Researcher: What surface does this minibinder cover on its target, a bacterial PIN domain-containing protein?

The target is MKYLLDTHTLLWTLISTKKLSVNSKNLLFNPNLEIFISSITLWEISLKFNLGRLNLKNKKPDGIPDAVLKMGFGILDLDYNTASSFYKLPIIKNKDPFDRMLAWQAIRENYTLLSKDKGFDDYSSFGLKRLW

The 88-residue starting binder is GHFAEVIEELAAFYAKMTPEMREAFDRFVFEGDAEARRRLIALLLRAARETGQFDEEEVDQIKLLARGVSKNGTPEEKEELRRELEAV

Folding the sequences together gives this model.
Amino acid sequence: MKYLLDTHTLLWTLISTKKLSVNSKNLLFNPNLEIFISSITLWEISLKFNLGRLNLKNKKPDGIPDAVLKMGFGILDLDYNTASSFYKLPIIKNKDPFDRMLAWQAIRENYTLLSKDKGFDDYSSFGLKRLW
Amino acid sequence: GHFAEVIEELAAFYAKMTPEMREAFDRFVFEGDAEARRRLIALLLRAARETGQFDEEEVDQIKLLARGVSKNGTPEEKEELRRELEAV
């Protein structure tokens, strides 16, 4: 079973565990699980930093991929077939485009999304699996 | 917005760190420096053991920072980490 972190879960994993559930921490502590972050998440972090919406105390986000790899996470790139097929995911409530693309990636490539955001459950009927 | 909580929690964790710990944290988390990771984990675990300054959630954070050692470390590195975590 492969797990995919959403953006907030990644940031909490790097910086502070206080918002992680007990279940999420147990999954993250298990070194035998295949846990990934998406290039979509890395893009969101970089954009939000550029827009001034993510303050990293004068640190830049471009070193985060190397930290993620050294923490034993994998990085999942966005396959072009997944990108071009995004239109097949129906628009259900006005959801953040990063969240919707992440959900579609998780559905197509059979990842379980590790996310606190119950709003992702709107996509369960399209095959999205979420744990928290 | 949503990231405000993350930033506040970073500031709180930083406040418990020495300058050496903060420098190592920044070099690992924002620059991917593996030597800085090793030094950071050693410094944090020693402080946790000797002063008790870190709460259970902050010890969990140390475990996550060390995850790569638990997954990909040598048998010797994994055993050393295990012993250090048990001592906390």
């Amino acid at each position: 079973m492969k797990y995919l972190l959403d953006t907030h879960t990644l940031l909490w994993t790097l910086i502070s565990t206080k918002k992680l559930s007990v279940n999420s921490k147990n999954l993250l502590f298990n070194p035998n699980l295949e846990i990934f972050i998406s290039s979509i998440t890395l893009w969101e972090i970089s954009l939000k930093f550029n827009l001034g919406r993510l303050n990293l105390k004068n640190k830049k986000p471009d070193g985060i991929p190397d930290a993620v790899l050294k923490m034993g996470f994998g990085i999942l790139d966005l396959d072009y077939n997944t990108a071009s097929s995004f239109y097949k995911l129906p628009i259900i409530k006005n959801k953040d485009p990063f969240d919707r693309m992440l959900a579609w990636q998780a559905i197509r490539e059979n990842y379980t999304l590790l996310s606190k955001d119950k709003g992702f459950d709107d996509y369960s009927s399209f095959g999205l699996k979420r744990l928290w | 917005g949503h990231f405000a909580e993350v930033i506040e929690e970073l500031a709180a964790f930083y406040a418990k760190m020495t300058p050496e710990m903060r420098e190592a944290f920044d070099r690992f988390v924002f620059e991917g420096d593996a030597e800085a990771r090793r030094r950071l984990i050693a410094l944090l675990l020693r402080a946790a053991r000797e002063t008790g300054q870190f709460d259970e959630e902050e010890v969990d954070q140390i475990k996550l920072l060390a995850r790569g050692v638990s997954k990909n470390g040598t048998p010797e590195e994994k055993e050393e980490l295990r012993r250090e975590l048990e001592a906390v």

Modeller: It covers helices and adjoining loops, where hydrophobic side chains lie among lysines and exposed backbone. All structures and binding effects here are computed, not measured. Each mutant is built on and compared with the template, the best design so far.

Researcher: Is F30M/E57Q/D60G predicted to bind less well than the starting design?

Modeller: Yes, far less well. Binder Glu57 and Asp60 give up salt bridges to target Lys25, and Met30 lacks Phe30's contacts with target Leu56, Lys59 and Gly63. The binder also shifts, so blame is hard to assign.

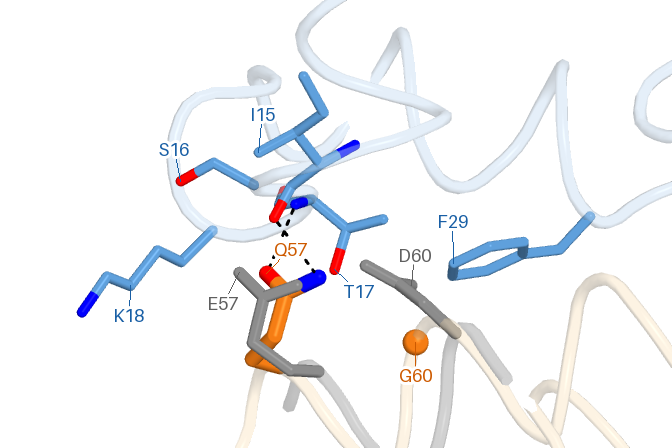
E57Q/D60G near target Thr17 and Phe29, with the old binder laid onto the new pose, old side chains gray, new ones orange and target residues blue. Here and below, any dashes link polar atoms that lie close in one sampled model; the text goes by what most predictions agree on, which may be fewer bonds.

Researcher: Does F3Y/D60E/L65Q reduce predicted binding?

Modeller: Yes, it does. The binder moves, and its Tyr3 loses Phe3's packing around target His8 and Leu11. Binder Glu60 keeps the bridge to target Lys25, while position 65 stays peripheral.

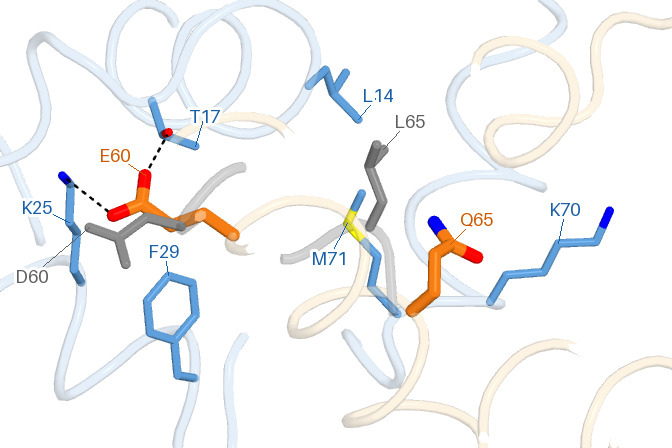
D60E/L65Q with target Thr17, Lys25, Phe29 and Met71.

Researcher: Good or bad for predicted binding: D26V/K63M?

Modeller: Good, and this becomes the template. Binder Met63 lies against target Phe29 as lysine did, and an uncharged side chain plausibly suits that ring better. Binder position 26 loses its salt bridge to target Lys59, and the binder resettles with its N-terminal end against target Lys70. Either mutation could be responsible.

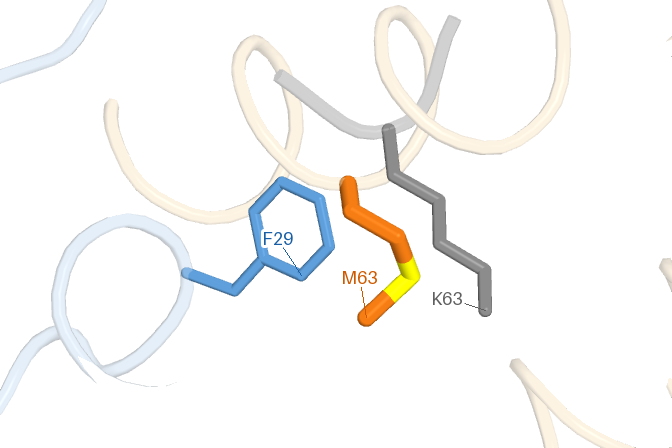
K63M beside target Phe29.

Researcher: Rate R37H/D60V: helps, hurts, or neutral?

Modeller: It hurts predicted binding badly. In the template, Arg37 rests against target Asn30, while Asp60 bonds to target Thr17 and Lys25, which valine's side chain cannot do. The mutant cannot be placed reliably, so its contacts are unknown.

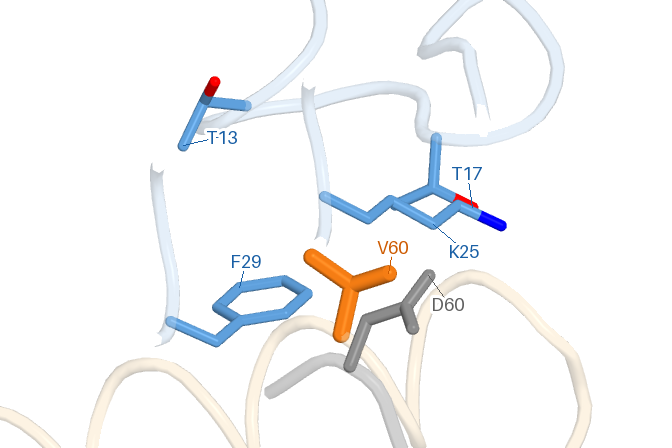
D60V with target Thr13, Thr17, Lys25 and Phe29.

Researcher: Is E56L/L64I expected to be worse at binding than the template?

Modeller: Yes, far worse. Binder Leu56 loses glutamate's salt bridge to target Lys25. Binder Ile64 still meets target Phe29 and Met71 but no longer Thr13, perhaps because it branches closer to the backbone.

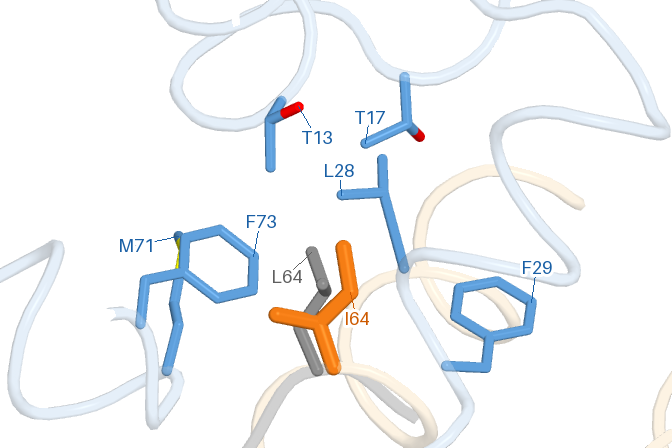
L64I with target Thr13, Phe29 and Met71.

Researcher: Should E57Q/R67K bind less well than the template?

Modeller: Yes, far less well by prediction, with no dependable placement. The template's Glu57 hydrogen-bonds to target Thr17 and Lys18, and its Arg67 to the target backbone at Leu28, Asn30, Leu33, Met71 and Gly72. Lysine probably cannot reproduce the network made by arginine's broad guanidinium group.

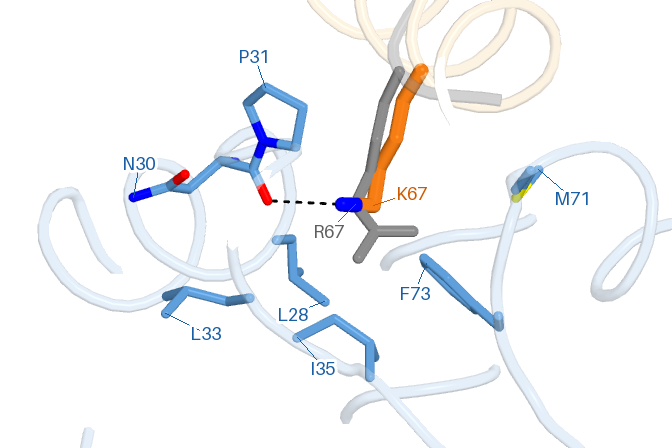
R67K with target Leu28, Asn30, Leu33 and Met71.

Researcher: Does A15K/L45Y reduce modelled binding?

Modeller: No, it increases it, and both mutations carry forward. Binder Tyr45 grazes target Lys25 and Phe29, where leucine had no lasting contact, and position 15 has none before or after. Binder Gln61 gains a hydrogen bond to target Thr13, but other bonds go, so the contacts don't clearly explain the gain.

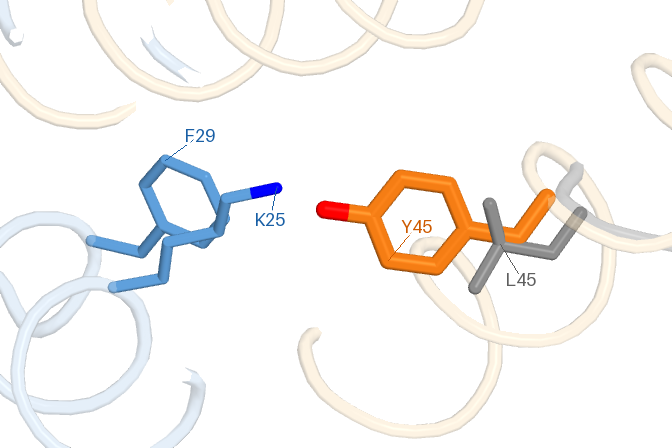
L45Y with target Lys25 and Phe29.

Researcher: Good or bad for binding: E5P/E57K/R67Q?

Modeller: Very bad in the prediction, and the bound arrangement is uncertain. The mutations remove the binder's Arg67, Glu5, which pairs with target Lys70, and Glu57, next to target Lys18. Lysine there may be repelled, and proline may disturb the binder's first helix.

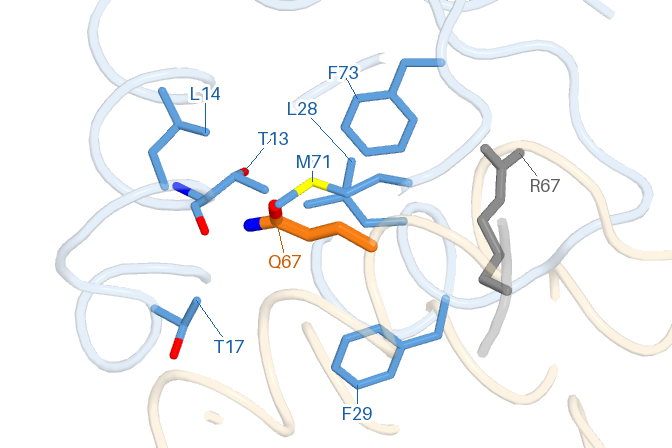
R67Q laid onto the earlier design's pose, with target Leu28, Phe29, Met71 and Phe73.

Researcher: Does R37Y/E57P help, hurt, or do neither?

Modeller: It hurts computed binding greatly. Binder Tyr37 loses arginine's contact with target Asn30. Binder Pro57 only brushes target Thr17, giving up glutamate's hydrogen bond to the backbone of target Lys18.

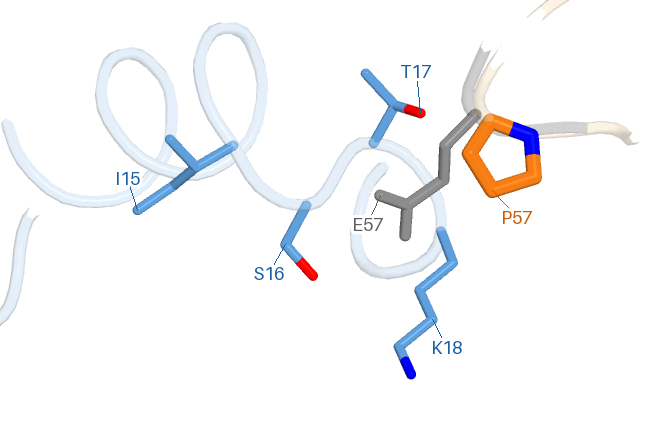
E57P with target Ser16, Thr17 and Lys18.

Researcher: Is E57T/K71A/N72I predicted to bind worse than the template?

Modeller: Yes, far worse, and no trustworthy pose emerges. Besides Glu57, the binder loses Lys71, which bonds to target Pro31's backbone and pairs with target Glu34. The template's Asn72 only skims target Gly72.

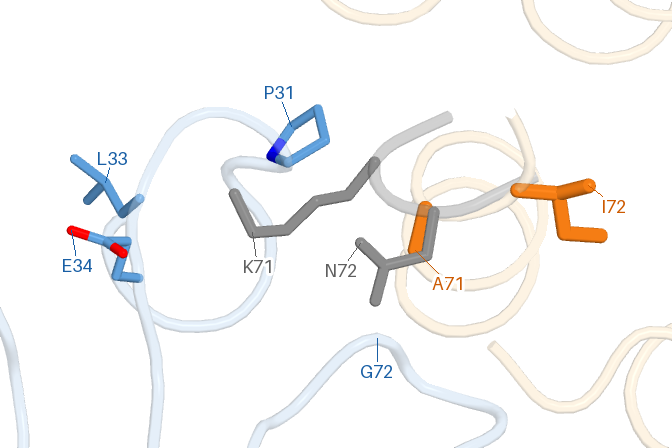
K71A/N72I with target Pro31, Glu34 and Gly72.

Researcher: Is M63Y/R67F/N72Y expected to bind less well?

Modeller: Yes, much less well, and where it sits is unclear. Binder Phe67 cannot donate arginine's hydrogen bonds to the target backbone. The tyrosines also add bulk where the template meets target Phe29 and Gly72.

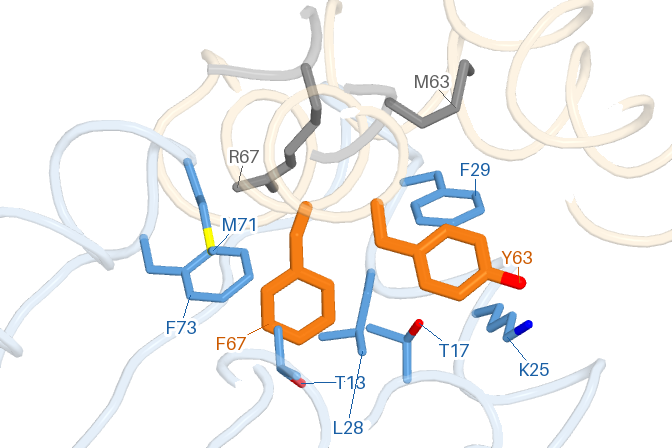
M63Y/R67F laid onto the earlier design's pose, with target Phe29, Met71 and Phe73.

Researcher: Does R37A/E57L/L65I reduce predicted binding?

Modeller: Yes, it reduces it. The template's Arg37, Glu57 and Leu65 rest against target Asn30, Lys18 and Lys70 respectively, while their replacements make only glancing contact. A new hydrogen bond from binder Tyr45 to target Lys25 apparently doesn't compensate.

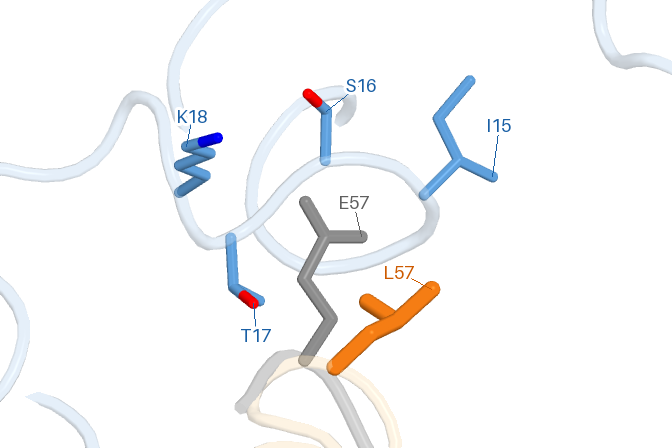
E57L with target Ser16, Thr17 and Lys18.

Researcher: Good or bad for modelled binding: H2I/I41T/V69F?

Modeller: Good, so it becomes the template. Binder Ile2 trades histidine's contact with target Asp66 for Leu69, plausibly a better hydrophobic match, and stays against target Lys70. Binder Thr41 eases off target Phe29, and Phe69 just reaches target Lys70. Binder Arg37 and Glu57 gain hydrogen bonds to target Asn26 and Thr17. No single mutation can take the credit.

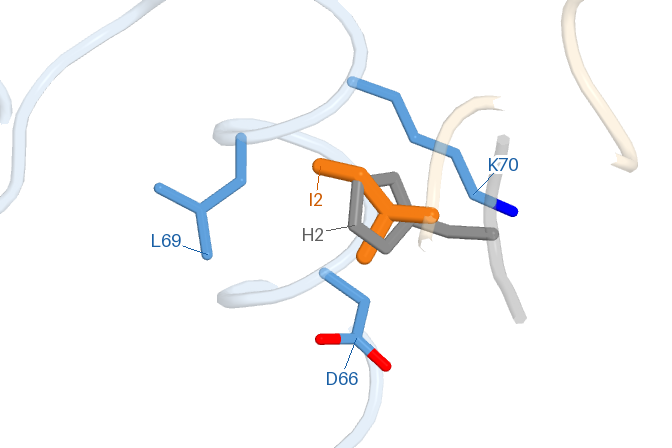
H2I with target Asp66, Leu69 and Lys70.

Researcher: Rate F3I/D60S: helps, hurts, or neutral?

Modeller: It hurts predicted binding. Binder Ser60 keeps the hydrogen bond to target Thr17 but loses the salt bridge to Lys25 and the contact with Phe29. Binder Ile3 also lacks phenylalanine's contact with target Lys70.

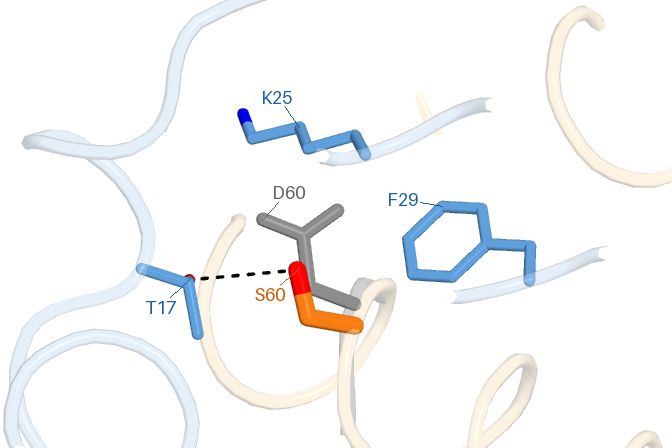
D60S with target Thr17, Lys25 and Phe29.

Researcher: Is D60N/L64F worse at binding than the template?

Modeller: Yes, it is predicted to be worse. Binder Phe64 keeps leucine's partners and adds target Phe73. Binder Asn60 still bonds to target Thr17 but, being neutral, forms no salt bridge with Lys25. The lost charge may outweigh the added packing, or the ring may fit poorly.

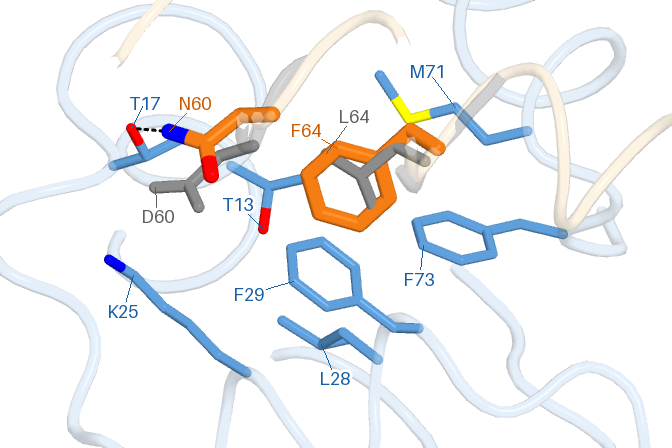
D60N/L64F with target Thr17, Lys25, Phe29 and Phe73.

Researcher: Is E5S/R67H predicted to bind less well?

Modeller: Yes, far less well. Binder His67 touches only target Pro31 and seems too short to reach arginine's backbone partners. Binder Ser5 replaces the salt bridge to target Lys70 with a hydrogen bond.

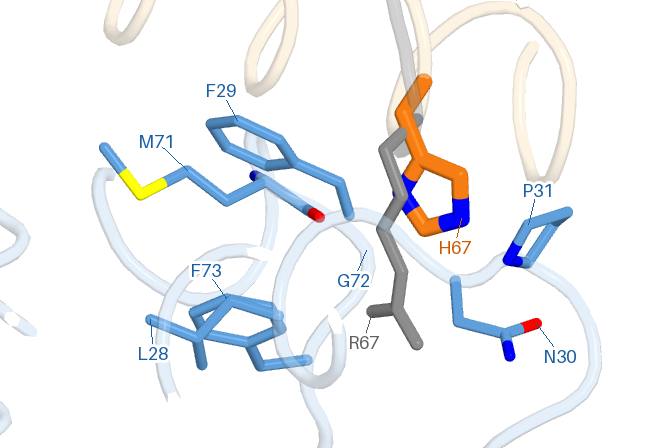
R67H with target Asn30, Pro31, Met71 and Gly72.

Researcher: Does F3M/E5Q/D60L reduce computed binding?

Modeller: Yes, it does. Binder Leu60 nestles among target Thr13, Thr17, Leu20 and Phe29 but makes none of aspartate's polar bonds. At target Lys70, binder Met3 loses phenylalanine's packing and Gln5 offers a hydrogen bond instead of a salt bridge, though binder Glu9 takes up that pairing.

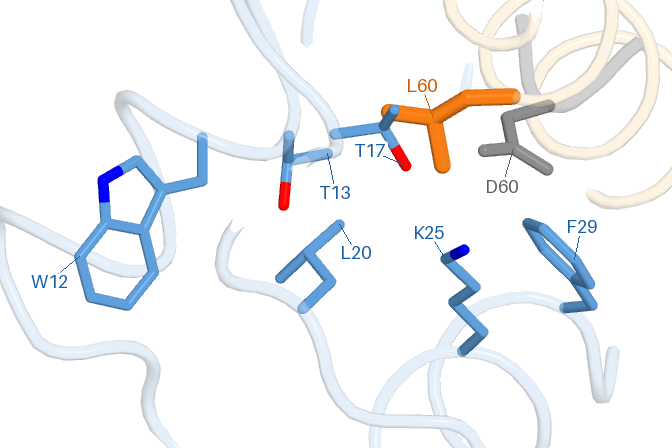
D60L with target Thr13, Thr17, Leu20, Lys25 and Phe29.

Researcher: Which design is best overall?

Modeller: The one carrying H2I/A15K/D26V/I41T/L45Y/K63M/V69F. It is predicted to bind far better than the start, with a confidently modelled interface.

Its sequence is GIFAEVIEELAAFYKKMTPEMREAFVRFVFEGDAEARRRLTALLYRAARETGQFDEEEVDQIMLLARGFSKNGTPEEKEELRRELEAV

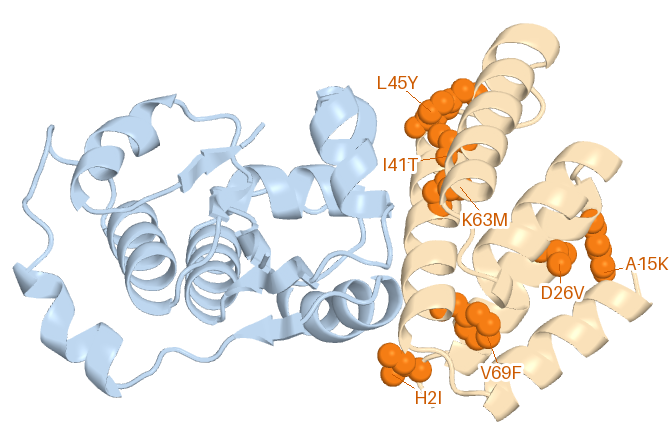
The final complex, with the target pale blue, the binder pale orange and side chains that differ from the start as orange spheres.

Researcher: What does this target want from a binder?

Modeller: The predictions favor an interface carried by the binder's fourth helix, although mutations always come in groups, so each residue's role is inferred. Binder Arg67 bonds to the backbone of the target's loops, and Lys71 pairs with target Glu34. Binder Glu57 and Asp60 hold target Thr17, with the short acid also bridging to target Lys25. Between these polar anchors, hydrophobic Met63 and Leu64 cover target Phe29. Outside that helix, the predictions favor binder Arg37 by target Asn26 and Asn30, and hydrophobic Ile2 and Phe3 with acidic Glu5 around target Lys70.

They argue against replacing binder Arg67, even with lysine, or Asp60, even with glutamate or asparagine. Every mutant that alters binder Phe3, Glu5, Arg37, Glu57 or Leu64 also fares worse, and extra hydrophobic contact does not appear to repay the loss of a polar anchor.